Target, a DUF2577 domain-containing protein from Clostridium: MSKITELVSEFKKRDNPNMVGNILGTTLSITPLKIGILLNEVILDSSNCFLCSNLIENYKRNAVMEIKDYSVECSATDGRGDTISNIHISTKTNYDTVITFKDILKIGDIVLLIPDYTGQTFFVLDKVVI

Starting antibody Fv: VH: EVQLVQSGAEVKKPGSSVKVSCKASGGTSSNYLLSWVRQAPGQGLEWMGGYVSLFGKINYAQKFQGRVTITADESTSTAYMELSSLRSEDTAVYYCARIDLELPEDFLYPTIKKEYWGQGTLVTVSS VL: DIQMTQSPSSLSASVGDRVTITCRASQSIVYYLNWYQQKPGKAPKLLIYDADKLQSGVPSRFSGSGSGTDFTLTISSLQPEDFATYYCQQSFILPRTFGQGTKLEIK

Binder residues carry the prefix HC (heavy chain) or LC (light chain) and are numbered sequentially along each chain; unprefixed residues are the target's. The site centered on the target's L38, L39 and N40 loop and the adjoining strand residues E41 and V42. Heavy-chain loops covered the leucines and V42, while CDR-L3 made polar contacts with L39, N40 and E41.

All structures and binding outcomes here were computed, not measured. Each trial modified the incumbent, the best design so far, and was compared with it.

## Trial 1

HC L33→I changed a CDR-H1 residue resting on L39 and E41, and LC S91→E changed a CDR-L3 residue whose backbone hydrogen-bonded to N40. Predicted binding was about the same. The isoleucine added L38 to its contacts while the glutamate lost the hydrogen bond, so gain and loss may have canceled.

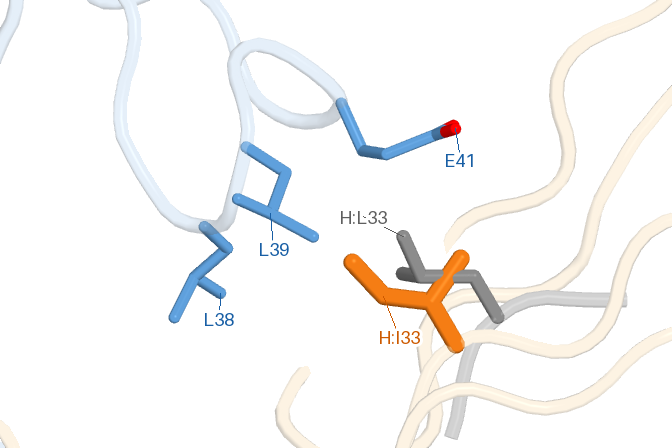
HC L33→I near L38, L39 and E41, with the old side chain gray, the new one orange and target residues blue. Dashes in these pictures mark polar contacts in a single prediction; the description keeps to bonds found in a majority of the models.

## Trial 2

HC D106→E altered a CDR-H3 position without steady target contact, and LC L94→M replaced a leucine lying against E41. The modelled interface was no better or worse. Both residues behaved like their predecessors, as suits conservative substitutions.

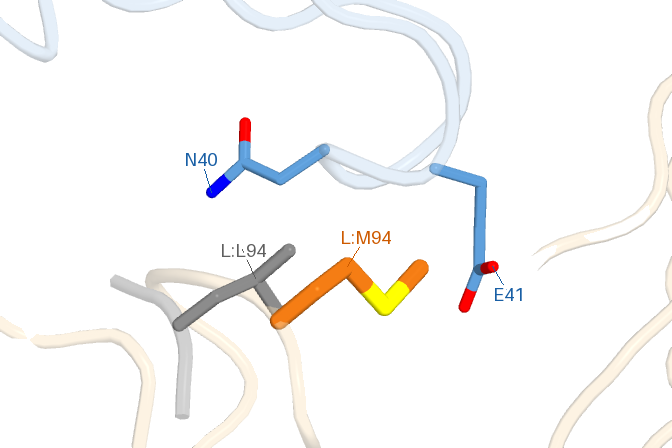
LC L94→M beside target N40 and E41.

## Trial 3

HC I99→L and HC Y109→G replaced CDR-H3 side chains that touched L39 and L24, respectively. Predicted binding held level. Both new residues only grazed those leucines, suggesting that neither original contact was essential.

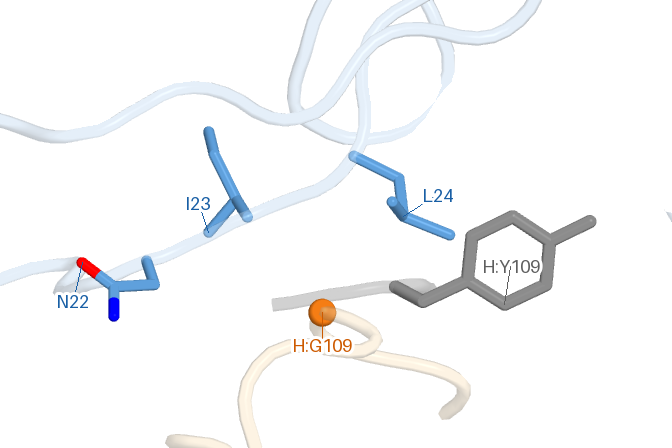
HC Y109→G with target N22, I23 and L24.

## Trial 4

HC E105→P changed a residue with no stable contact, while HC F107→A removed a ring lying on L24 and L112. The variant was a comparable predicted binder. Neither new residue engaged the target, but the pose shifted and HC L101 reached L38, perhaps compensating. The starting design remained the incumbent.

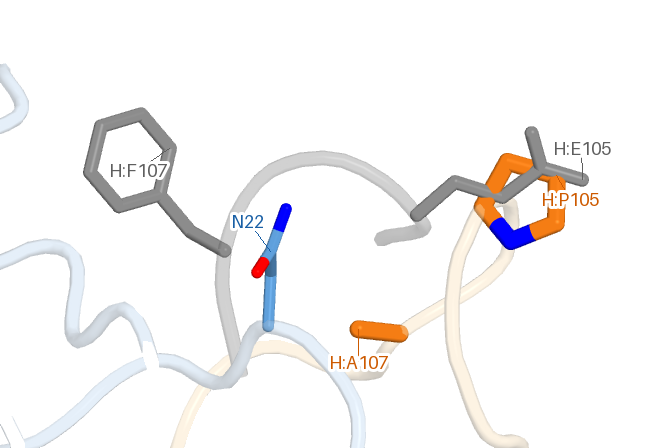
HC F107→A and HC E105→P near target N22, with the old binder laid onto the new pose.

## Trial 5

HC I99→W enlarged a side chain touching L39, and LC S91→A removed a hydroxyl from a residue bonded to N40 through its backbone. The modelled interface improved, making this the incumbent. The alanine kept the hydrogen bond, which needs no hydroxyl, and the tryptophan made no steady contact. These contacts do not explain the gain.

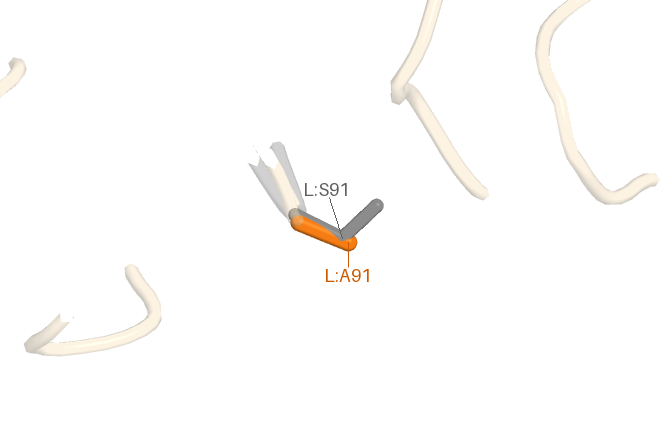
LC S91→A, with no target residue close enough to be drawn.

## Trial 6

HC L33→V shortened the side chain on L39 and E41, while LC V30→L lengthened a CDR-L1 residue next to G108. This better predicted binder became the incumbent. The valine retained only E41, and the leucine lay against I107. An isoleucine offers more nonpolar surface than a glycine, which may have helped, though neither substitution was tested alone.

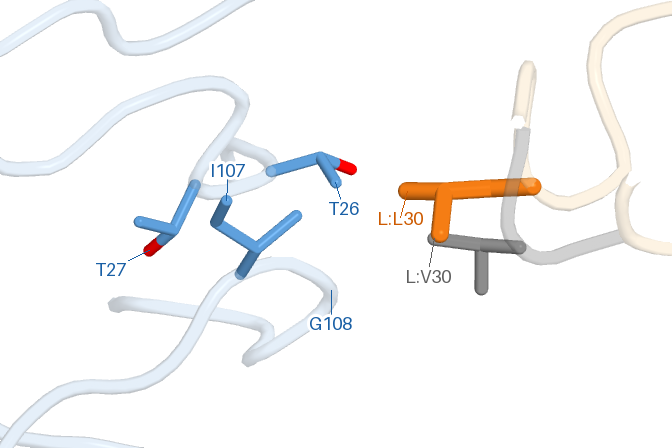
LC V30→L with target T26, T27, I107 and G108.

## Trial 7

HC I112→V trimmed a CDR-H3 residue touching L39. LC R96→I replaced an arginine that formed a salt bridge with E41 and hydrogen bonds to the backbone of L39 and N40. Predicted binding was far weaker, and the complex could not be modelled reliably. Isoleucine can supply none of those polar interactions, making the arginine's loss the likelier cause.

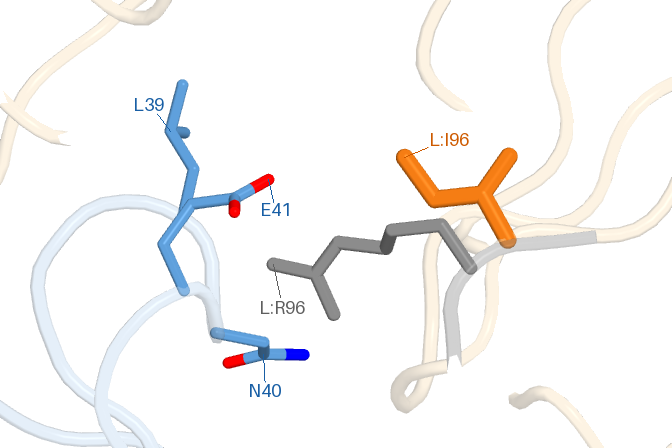
LC R96→I with target L39, N40 and E41.

## Trial 8

HC L54→V shortened a CDR-H2 residue then touching V20, and LC A91→D put a charge where the backbone bonded to N40. The modelled interface deteriorated. The valine touched V20 and L38 and the aspartate kept the hydrogen bond, but HC I112 left L39. That lost packing may have mattered; charge alone is a doubtful explanation, since glutamate at LC 91 was tolerated in trial 1.

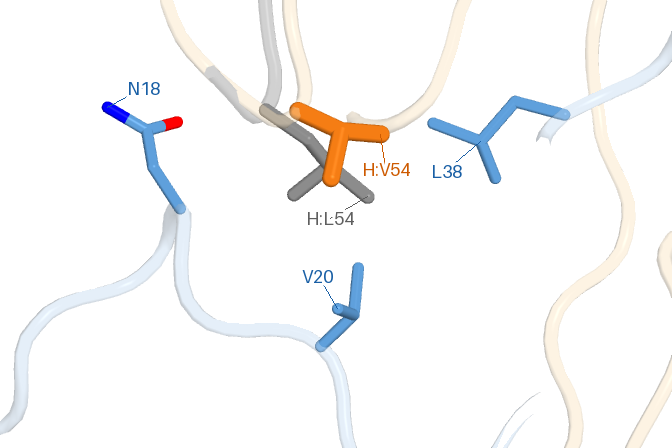
HC L54→V among target N18, V20 and L38.

## Trial 9

HC S30→E changed a CDR-H1 residue without steady contact, HC L54→F enlarged the one on V20, and LC R96→L replaced E41's salt-bridge partner. The result was a much poorer predicted binder, with no trustworthy pose. As in trial 7, a nonpolar side chain could not stand in for the arginine's charge, although the other substitutions may have contributed.

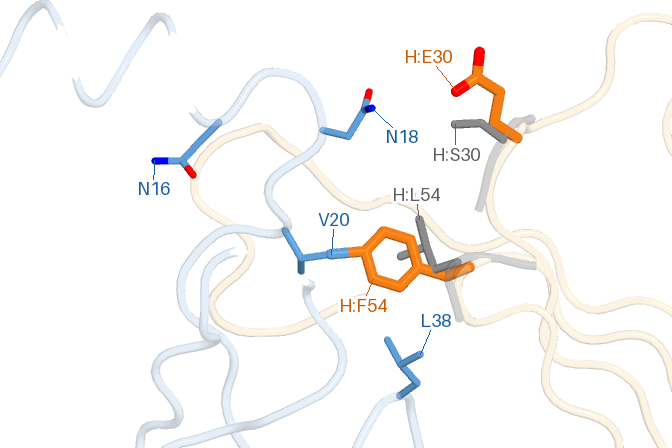
HC L54→F and HC S30→E with target N16, N18, V20 and L38.

## Trial 10

HC K57→I in CDR-H2 and LC I93→L in CDR-L3 changed residues lacking steady contact, while HC L103→I altered one that brushed I23. Predicted binding was stronger, and all three were carried forward. HC I57 settled on V42, LC L93 reached L28 and I43, and HC I103 grazed L38. Covering more of the target's nonpolar strand surface probably helped, though the credit cannot be divided.

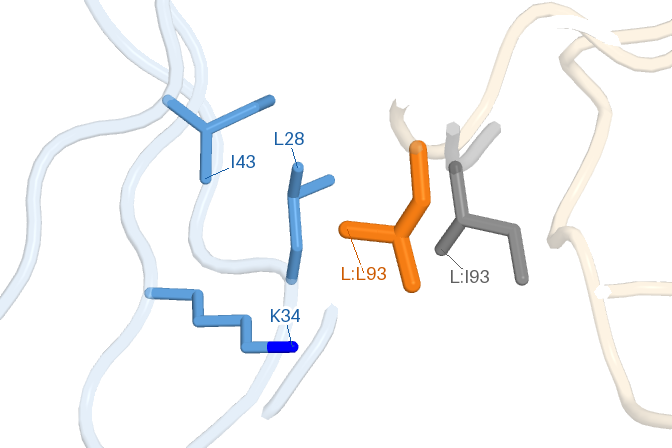
LC I93→L with target L28, K34 and I43.

## Trial 11

HC F55→Q replaced a CDR-H2 ring nestled among I37, L38, V42 and F122. LC L30→W enlarged the residue on I107, and LC R96→A removed the arginine holding L39, N40 and E41. The modelled interface deteriorated sharply. In a shifted pose, the glutamine kept only V42, the tryptophan touched I107 and G108, and the alanine had no lasting contact. Losing both hydrophobic packing and the salt bridge plausibly explains the drop.

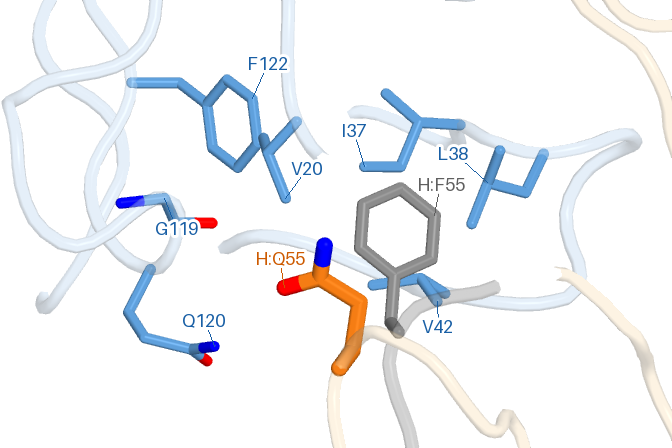
HC F55→Q with target V20, I37, L38, V42, G119, Q120 and F122.

## Trial 12

Three substitutions fell in CDR-H3: HC L101→I at a contact with L38, and HC L108→Y and HC T111→S at residues skimming L24 and L39, respectively. Predicted binding hardly moved. The tyrosine lay on N22 and I23 and formed a backbone hydrogen bond with L24, while the serine still skimmed L39. The isoleucine loosened from L38, possibly offsetting the tyrosine's contacts.

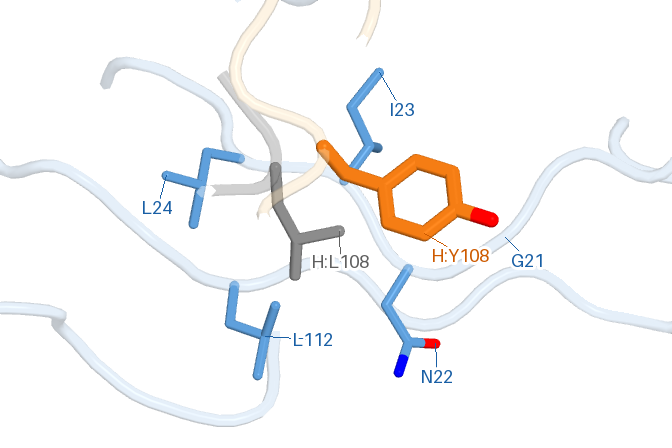
HC L108→Y with target G21, N22, I23, L24 and L112.

## Trial 13

LC A91→P and LC F92→L changed neighbors whose backbones hydrogen-bonded to N40; the phenylalanine also covered L28. Predicted binding became far weaker, and no dependable pose emerged. Proline restricts backbone geometry and may have distorted the loop, but losing the ring could also be responsible.

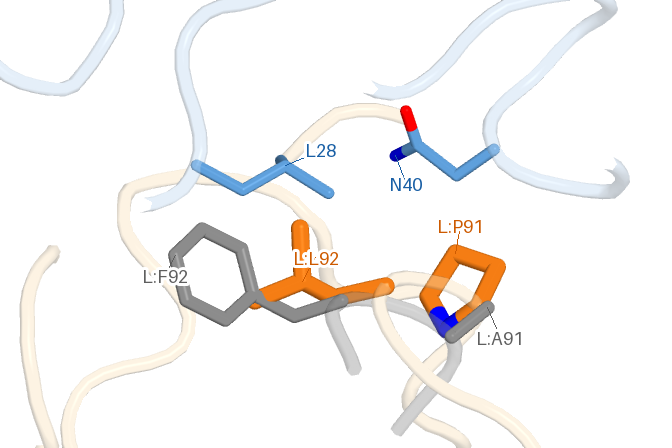
LC F92→L and LC A91→P with target L28 and N40.

## Trial 14

HC F55→Y added a hydroxyl to the ring among I37, L38, V42 and F122, and HC G56→R changed its neighbor, which lacked steady contact. The modelled interface was essentially as good as before. The tyrosine kept those partners and added V20, while the arginine stayed unengaged. Preserving the ring apparently preserved the packing.

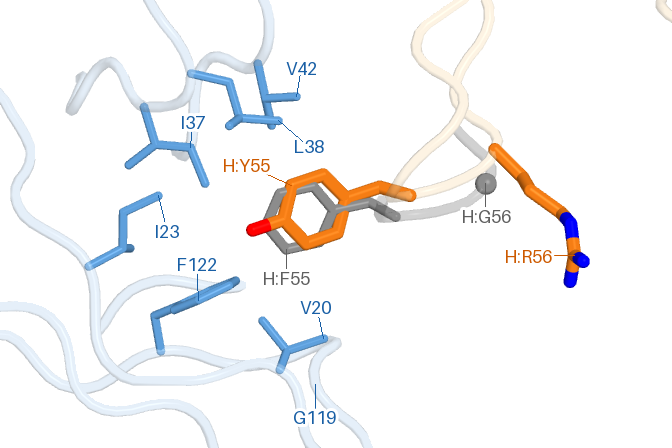
HC F55→Y and HC G56→R with target V20, I23, I37, L38, V42, G119 and F122.

## Trial 15

HC F55→Y was tried again in the same hydrophobic patch, now with HC K114→R at a CDR-H3 position without stable contact. This was an equivalent predicted binder. The tyrosine repeated its contacts, the arginine made none steadily, and LC L93 slipped off I43. The hydroxyl seems tolerated without offering a clear benefit.

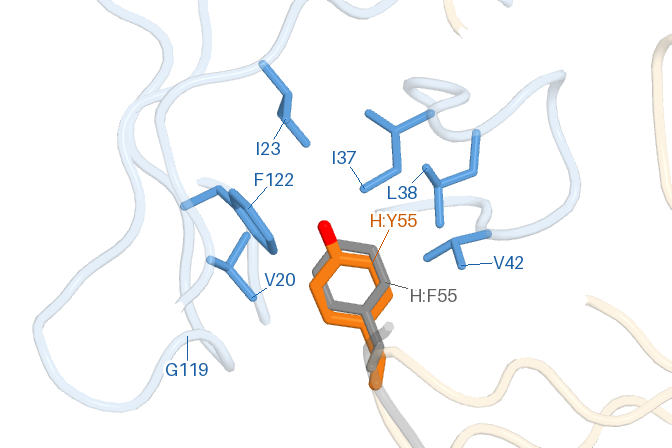
HC F55→Y with target V20, I23, I37, L38, V42, G119 and F122.

## Trial 16

HC L108→Q changed a residue brushing L24. LC Y32→T removed a CDR-L1 ring that touched T26 and N40 and hydrogen-bonded to T26, while LC F92→N replaced the residue covering L28 and bonded to N40. The variant was a far poorer predicted binder. All three new residues made only glancing contacts, and LC L93 and LC L94 both left I43. Small polar side chains probably could not fill the space the two rings had occupied.

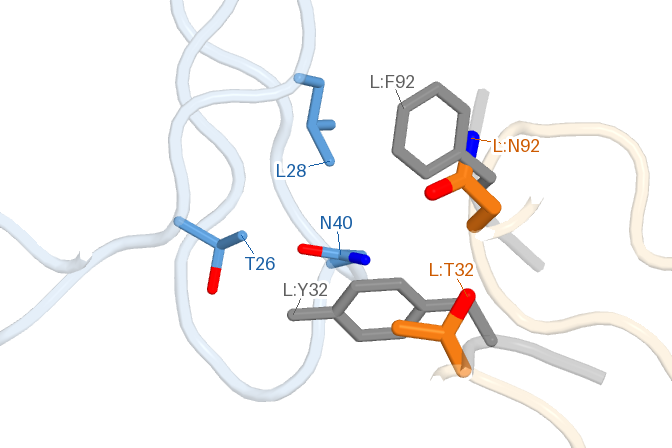
LC F92→N and LC Y32→T with target T26, L28 and N40.

## What the predictions favor

The best design came from trial 10 and carried HC L33→V, HC K57→I, HC I99→W, HC L103→I, LC V30→L, LC S91→A and LC I93→L. It was a far better predicted binder than the start, although its modelled interface was only moderately confident.

Final sequence: VH: EVQLVQSGAEVKKPGSSVKVSCKASGGTSSNYVLSWVRQAPGQGLEWMGGYVSLFGIINYAQKFQGRVTITADESTSTAYMELSSLRSEDTAVYYCARWDLEIPEDFLYPTIKKEYWGQGTLVTVSS VL: DIQMTQSPSSLSASVGDRVTITCRASQSILYYLNWYQQKPGKAPKLLIYDADKLQSGVPSRFSGSGSGTDFTLTISSLQPEDFATYYCQQAFLLPRTFGQGTKLEIK

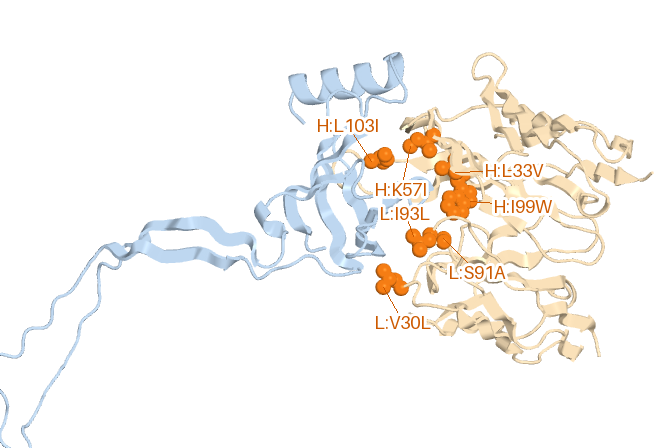
The final complex, with the target pale blue, the binder pale orange and side chains that differ from the start as orange spheres.

The predictions favor a polar center held by the light chain: arginine at LC 96 for E41 and the L39 and N40 backbone, with the backbone of LC 91 and LC 92 bonded to N40. Around it, they favor aromatic rings at LC 32 for T26, LC 92 for L28, and HC 55 for I37, L38, V42 and F122. Aliphatic side chains at LC 30, HC 57 and LC 93 accompanied the gains, covering I107, V42, L28 and I43. In CDR-H3, HC W99, HC L101, HC P110 and HC I112 covered L38 and L39 in the final model, while HC 105 to HC 109 tolerated considerable change.

The predictions argue against nonpolar replacements for LC R96, proline at LC 91, and small or polar replacements for the three rings. Each of these was tested alongside other substitutions, so the individual costs remain inferred, but the warning about the arginine recurred most often.